# Designing a minibinder for a MerR family regulator

The target is a MerR family transcriptional regulator from the Terrabacteria group.

Target sequence: MDDTSSHPMDEPCYAISVAAKLVNLHPQTLRHYEKLGLVSPYRSEGARRLYSPRDIERLRKIVRLTNDLGVNLAGVEVILNMCEQMAKMQAEMERMQAEFEAEIARLREMLE

Starting binder: MRRREDISFSEYMRAKKRFVEKFYEAGGGDEDVTPEVYREFLESLELEADPFEFAVGAIQLLTTFEEYERRVRQ

This is the structural model for those sequences.
Amino acid sequence: MDDTSSHPMDEPCYAISVAAKLVNLHPQTLRHYEKLGLVSPYRSEGARRLYSPRDIERLRKIVRLTNDLGVNLAGVEVILNMCEQMAKMQAEMERMQAEFEAEIARLREMLE
Amino acid sequence: MRRREDISFSEYMRAKKRFVEKFYEAGGGDEDVTPEVYREFLESLELEADPFEFAVGAIQLLTTFEEYERRVRQ
């Protein structure tokens, strides 16, 4: 999808039936998770749920926590929120490190 | 066995990126990034994690893989 490289992972593109198949869940389970605030799909003007690729990734993480690790849904919310905050911090640290490395390279050019 | 705080952040992150790269090159997909895969990663670094740290780490490994896969598919 080269022409869509500028579209974010947040583009709503999957109907609930497709999303459910992608994560091997029943559509009723997806509606339940939405009711609990664990996933927030886009609502089209016809009130149809549309899931983004990022929503699919989030659903996969919910499944890992519930099915593989036995985490209850309240714990899922806490863990996912913490993971998101940690990912934001890690991305900022990587950006700052890249800026620091670029400044070091600039200084080395001045000394050579 | 060591705790996560006993190694540097840079060392941990580099090791995770290398692990994800090797996993992908071996044909691994995101559905294959299970908690057991995270246990293998921890064992390769001789690290331990309590249950909460383990759950957080397993999710972070999946997230790192998803980010890596997006870059290589561009």

All structures and effects on binding here are computational predictions, not measurements.

## The binder's loop and first helix

Imagine a binder that differs from the starting design, the current lead, only by K16T, K17D and E31Q. How would its affinity compare? It is predicted to be far lower, with no reliable binding pose. In the lead, the first helix's Lys16 grazes the target's Gln90 and Lys17 forms a salt bridge with its Glu94, while loop residue Glu31 makes a backbone hydrogen bond to its Arg64. Aspartate at 17 could repel Glu94, but this round cannot single out one mutation.

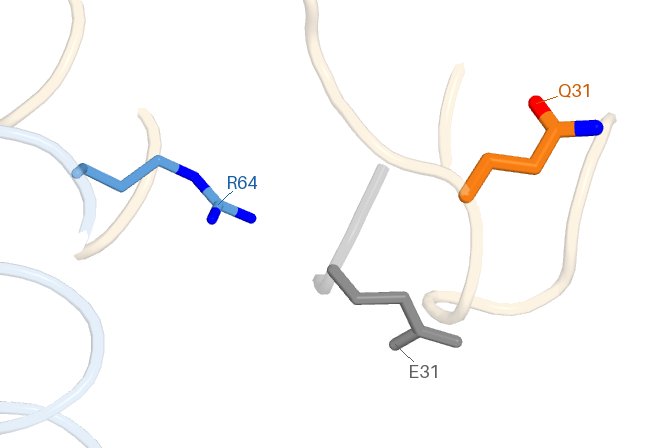
E31Q near the target's Arg64, overlaid on the lead's pose, with the old side chain gray, the new one orange and target residues blue. Throughout, dashed lines are the polar contacts of just the one model drawn; the text goes by what most predictions agree on, which may be fewer bonds.

Would you keep a variant with D30E, E31D and R70L? Drop it: predicted binding suffers badly, and no convincing pose emerges. The lead's Asp30 pairs with the target's Arg60 and, like Glu31, has a backbone hydrogen bond to Arg64. Its Arg70, in the third helix, meets the target's Met9 and Glu57. The loop mutations preserve charge but alter reach, which may matter, though the loss of arginine clouds the picture.

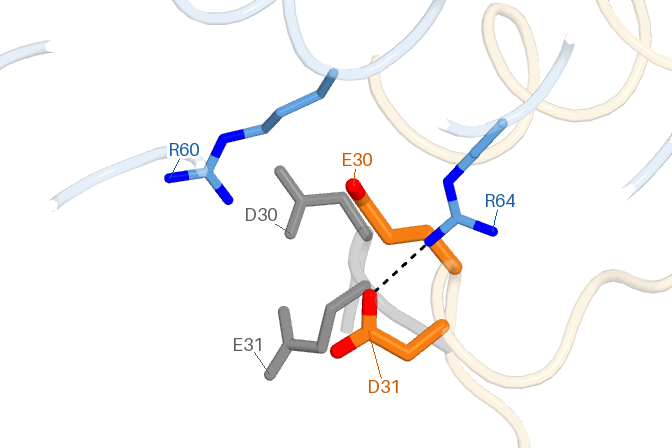
D30E and E31D beside the target's Arg60 and Arg64.

How does E31W alone affect the favorability of binding? It falls sharply in the prediction, and the binder finds no settled position. A backbone bond to the target's Arg64 need not depend on the side chain, so the contacts do not explain this. Perhaps a bulky ring disturbs the loop.

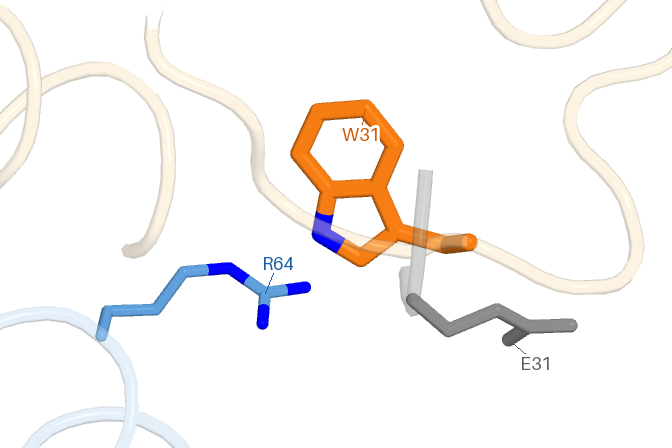
E31W near the target's Arg64, overlaid on the lead's pose.

## Along the third helix

Is A58W likely to strengthen binding? Yes, the predicted gain is large, and this variant becomes the current lead. Ala58 has no steady partner, whereas Trp58 lies against the target's Arg64, Leu65, Asp68 and Leu69. The broad ring probably fills unused space, covering the leucines and the nonpolar stem of the arginine. The binder's Phe52 also picks up the target's Val78. The gain comes despite losing the Lys17 salt bridge, the Glu31 hydrogen bond and Val56's contact with the target's Met86.

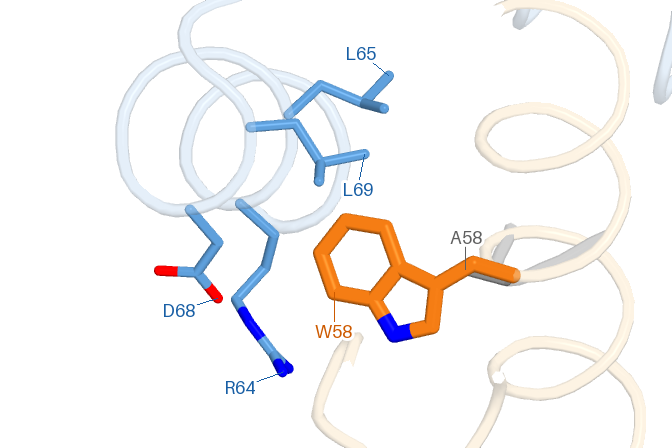
A58W among the target's Arg64, Leu65, Asp68 and Leu69.

Suppose the lead carries R70A. How would its affinity compare? It is expected to be roughly unchanged, so the lead stays. Alanine gives up the packing on the target's Met9 and the salt bridge to Glu57, and the binder's Leu62 leaves the target's Lys61. These contacts seem dispensable, perhaps because water competes well for a charge pair at the edge of an interface.

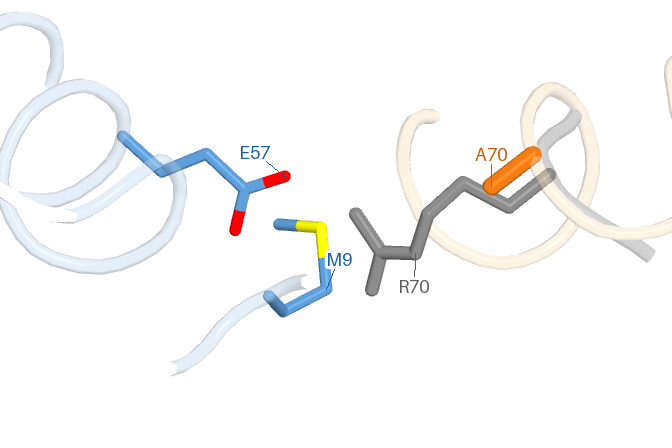
R70A with the target's Met9 and Glu57.

Would you keep E66I? Drop it: modelled binding is much weaker, with no trustworthy pose. The lead's Glu66 sits against the target's like-charged Glu57 but forms a salt bridge with its Lys61. Isoleucine removes both the repulsion and the attraction, and the result suggests that the attraction matters more.

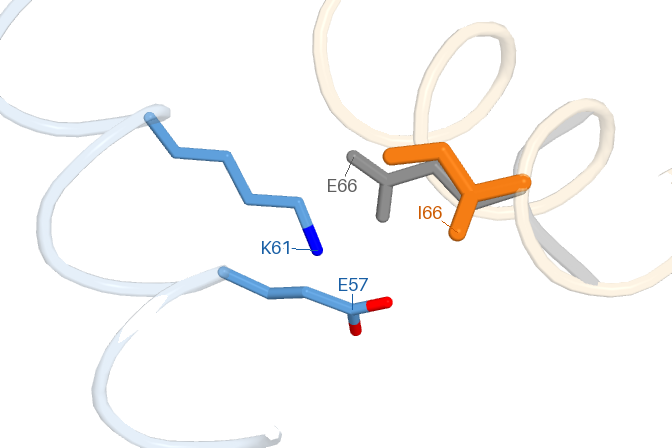
E66I near the target's Glu57 and Lys61, overlaid on the lead's pose.

What do S10L, L62I and F65H together do to the favorability of binding? It is predicted to rise, and all three join Trp58 in the current lead. In the first helix, Leu10 brushes the target's Gln97, where serine had no steady contact. Position 62 trades packing on the target's Lys61 for Arg64, while position 65 has no steady partner before or after. The Lys17 salt bridge to the target's Glu94 returns. The helices may sit better, but no single mutation can take the credit.

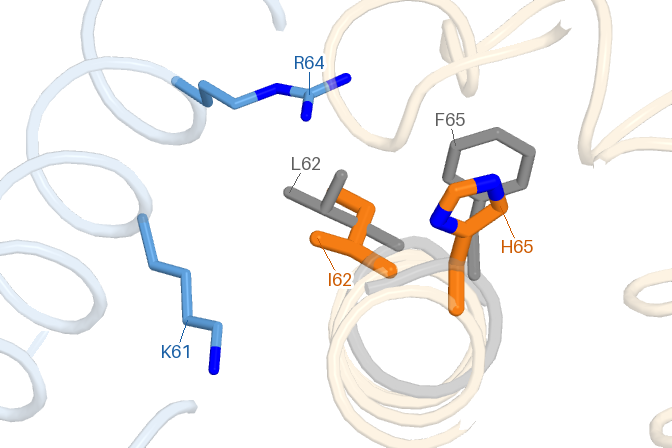
L62I and F65H, shown with the target's Lys61 and Arg64.

## The nonpolar patch and its flanks

Is F52L likely to strengthen binding? No, it probably weakens it greatly, and the predicted pose becomes unreliable. Phe52, early in the third helix, rests on the target's Val78, Ile79 and Met82. Leucine is also hydrophobic, so the patch appears to need the size or flat shape of the phenyl ring.

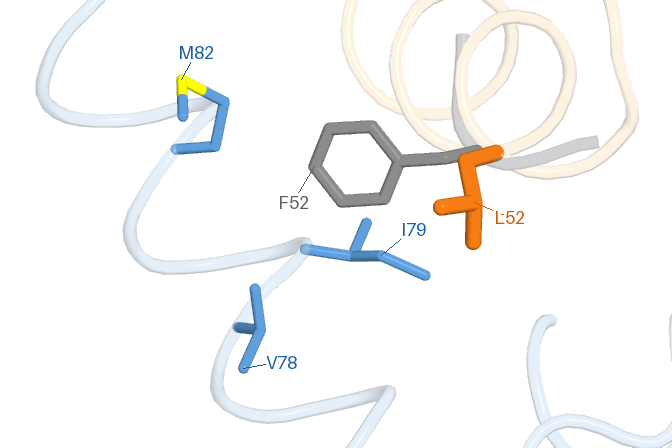
F52L near the target's Val78, Ile79 and Met82, overlaid on the lead's pose.

Picture the lead with Q60E, E66K and R70V. Where would its affinity stand? Far lower, by prediction, with no dependable pose. Glutamate adds a charge where Gln60 packs on the target's Met86, and valine cannot replace Arg70's salt bridge. Since R70A changes little and E66I changes a lot, position 66 is a reasonable suspect: lysine there would face the target's positive Lys61.

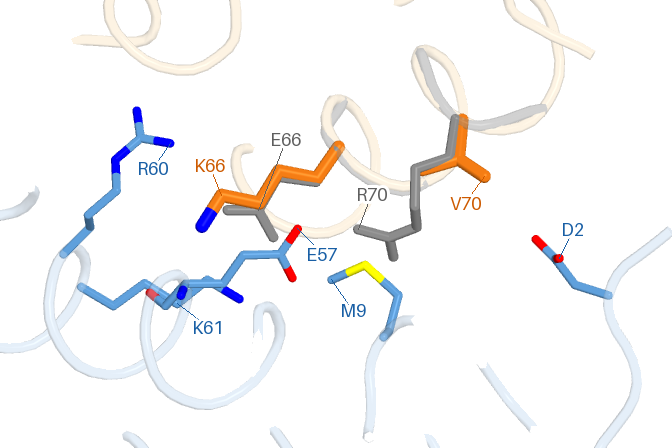
R70V and E66K near the target's Met9, Glu57 and Lys61, overlaid on the lead's pose.

Would you keep D30V, E40Q and F52L as a set? Drop them, as computed binding suffers heavily. Val30 lacks Asp30's backbone bond to the target's Arg64, and position 40, in the second helix, has no steady contact either way. Leu52 leaves Phe52's patch for the target's Lys61, Arg64 and Leu65, implying a displaced binder. F52L could suffice to explain this, given its effect alone.

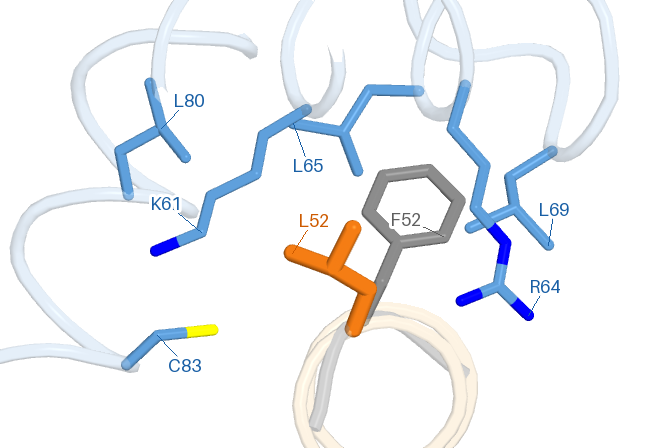
F52L near the target's Lys61, Arg64 and Leu65, with the lead overlaid on the variant's pose.

How is the favorability of binding affected by F9L, M13L and V56A? It drops steeply in the model, and the binder docks differently. In the lead, Phe9 packs on the target's Gln90 and Met93, Met13 on Gln90, and Val56 on Ile79, Met82 and Cys83. Now Leu9 meets the target's Leu69 and Gly70, Leu13 grazes Leu69, and Ala56 makes only glancing contacts. Reshaping both nonpolar areas at once may leave too little to fix the orientation.

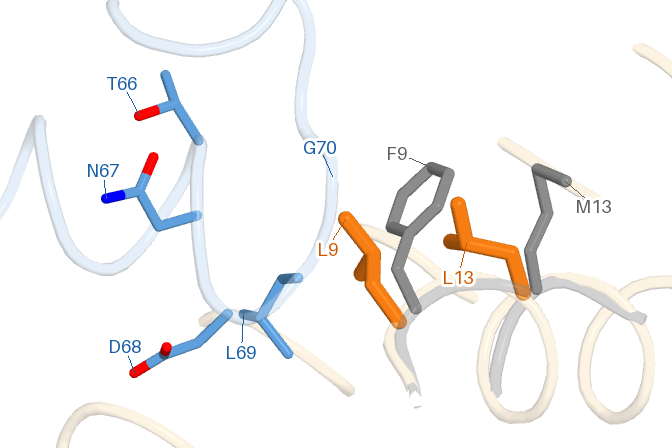
F9L and M13L near the target's Leu69 and Gly70, with the lead overlaid on the variant's pose.

Are L10I, F52Y and V56T likely to strengthen binding? No, a large loss is predicted, without a credible pose. The lead's Leu10 only skims the target's Gln97, but the other two mutations each bring a hydroxyl to the patch around its Ile79 and Met82. Burying hydroxyls without hydrogen-bond partners is costly, a plausible though untested cause here.

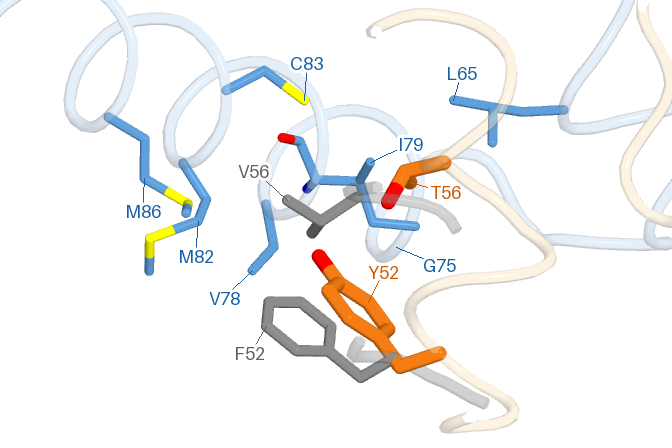
V56T and F52Y near the target's Val78, Ile79, Met82 and Cys83, overlaid on the lead's pose.

Imagine instead K17F, V56F and R70Q. How would affinity compare? It is expected to be much lower. Phe17 loses the salt bridge to the target's Glu94, and Gln70 only grazes its Met9 and Glu57. Phe56 keeps the target's Met82 and Cys83 but swaps Ile79 for Met86, leaving the binder's Ile59 to pick up Ile79. The binder's Phe9 and Met13 lose their contacts, so the larger ring may be prying the first helix away.

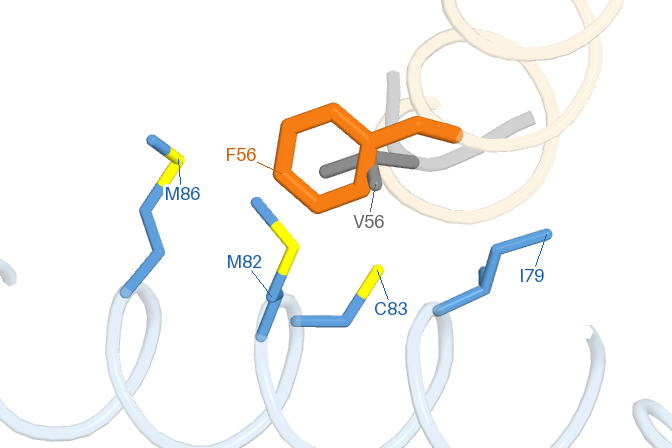
V56F among the target's Ile79, Met82, Cys83 and Met86.

## Around the target's Lys61 and Arg64

Would you keep E31R, I62T and E66D? Drop them; predicted binding suffers. Arg31 loses Glu31's faint contact with the target's Arg64. Thr62 still packs on that arginine and adds a hydrogen bond, but the binder's Asp30 and Val33 lose their backbone bonds to it. Asp66 stays near the target's Glu57 without bridging to Lys61, suggesting that the shorter acid keeps the repulsion and forfeits the attraction.

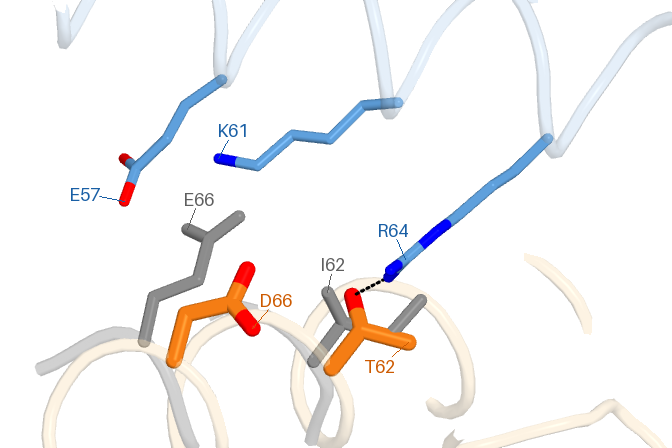
E66D and I62T with the target's Glu57, Lys61 and Arg64.

How does the favorability of binding respond to A55I, Q60G and T63D? The computed value falls a long way. Ile55 adds the target's Leu69 to alanine's contact with Ile79, and Asp63 turns threonine's hydrogen bond with Lys61 into a salt bridge. However, Gly60 loses the target's Met86, Phe54 loses Leu69, and Val56 loses Ile79 and Met82. Crowding at 55 or a helix loosened by glycine could outweigh the new contacts.

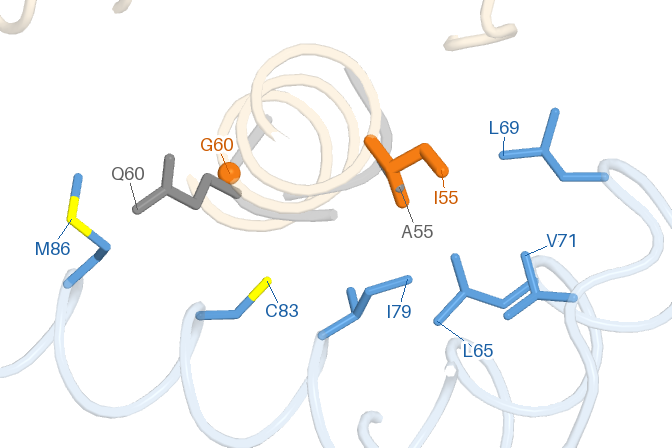
A55I and Q60G with the target's Leu69, Ile79 and Met86.

## The surfaces at the target's Leu69 and Met93

Are F9L, F54R and I62A likely to strengthen binding? No, they are predicted to weaken it severely, leaving the pose uncertain. The mutations shrink the side chain on the target's Gln90 and Met93, put a charge where Phe54 covers its Leu69, and trim the packing on its Arg64. Any of these could contribute.

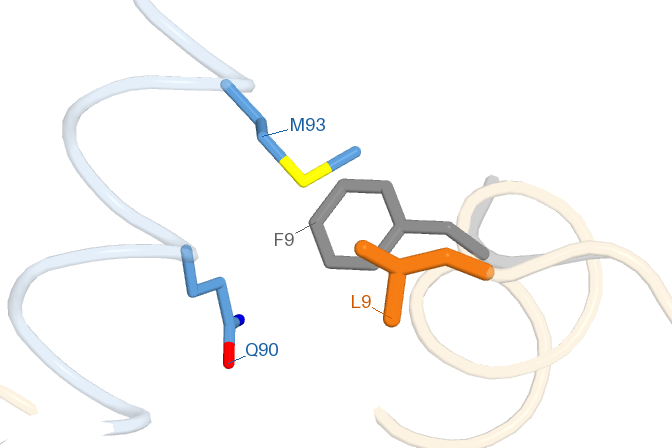
F9L near the target's Gln90 and Met93, overlaid on the lead's pose.

Consider a binder differing from the lead only by F9S. How would its affinity compare? It is predicted to be far lower, with no well-defined pose. Small, polar serine cannot cover the target's Gln90 and Met93 as phenylalanine does. This suggests that the ring anchors the first helix, consistent with both rounds containing F9L.

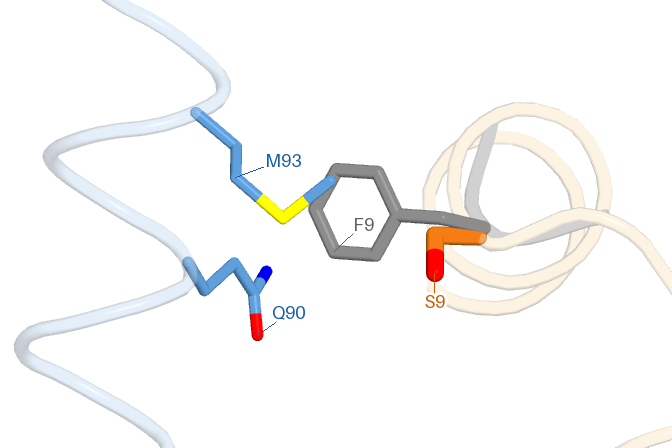
F9S near the target's Gln90 and Met93, overlaid on the lead's pose.

## What this target wants

The best design carries S10L, A58W, L62I and F65H. It has a confidently modelled interface and is predicted to bind far better than the starting binder.

Final sequence: MRRREDISFLEYMRAKKRFVEKFYEAGGGDEDVTPEVYREFLESLELEADPFEFAVGWIQLITTHEEYERRVRQ

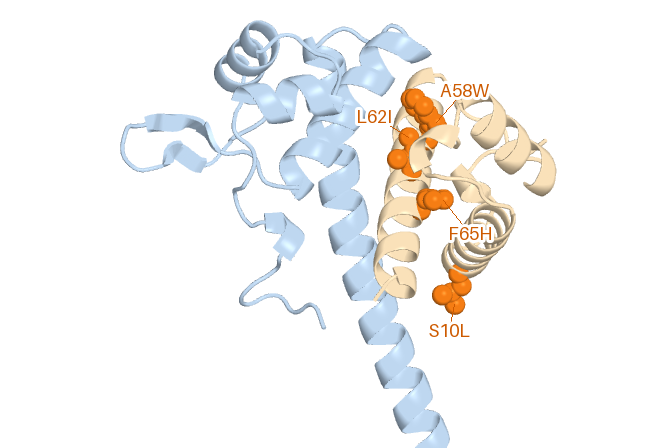
The final complex, with the target pale blue, the binder pale orange and side chains that differ from the start shown as orange spheres.

The predictions favor three aromatic anchors on the binder: Trp58 against the target's Arg64, Leu65, Asp68 and Leu69; Phe52 on its Val78, Ile79 and Met82; and Phe9 on its Gln90 and Met93. They also favor glutamate at 66, within reach of the target's Lys61. Single mutations support each choice.

With less certainty, since the evidence comes from combined mutations, they favor keeping Phe54, a small Ala55, a compact nonpolar Val56, Gln60 and Ile62. Arg70 appears optional, and the binder's loop seems best left as it is.

The changes to avoid, by these predictions, are shrinking the aromatic anchors, adding hydroxyls or bulk at the nonpolar patch, placing tryptophan at 31, and removing, reversing or shortening the acid at 66.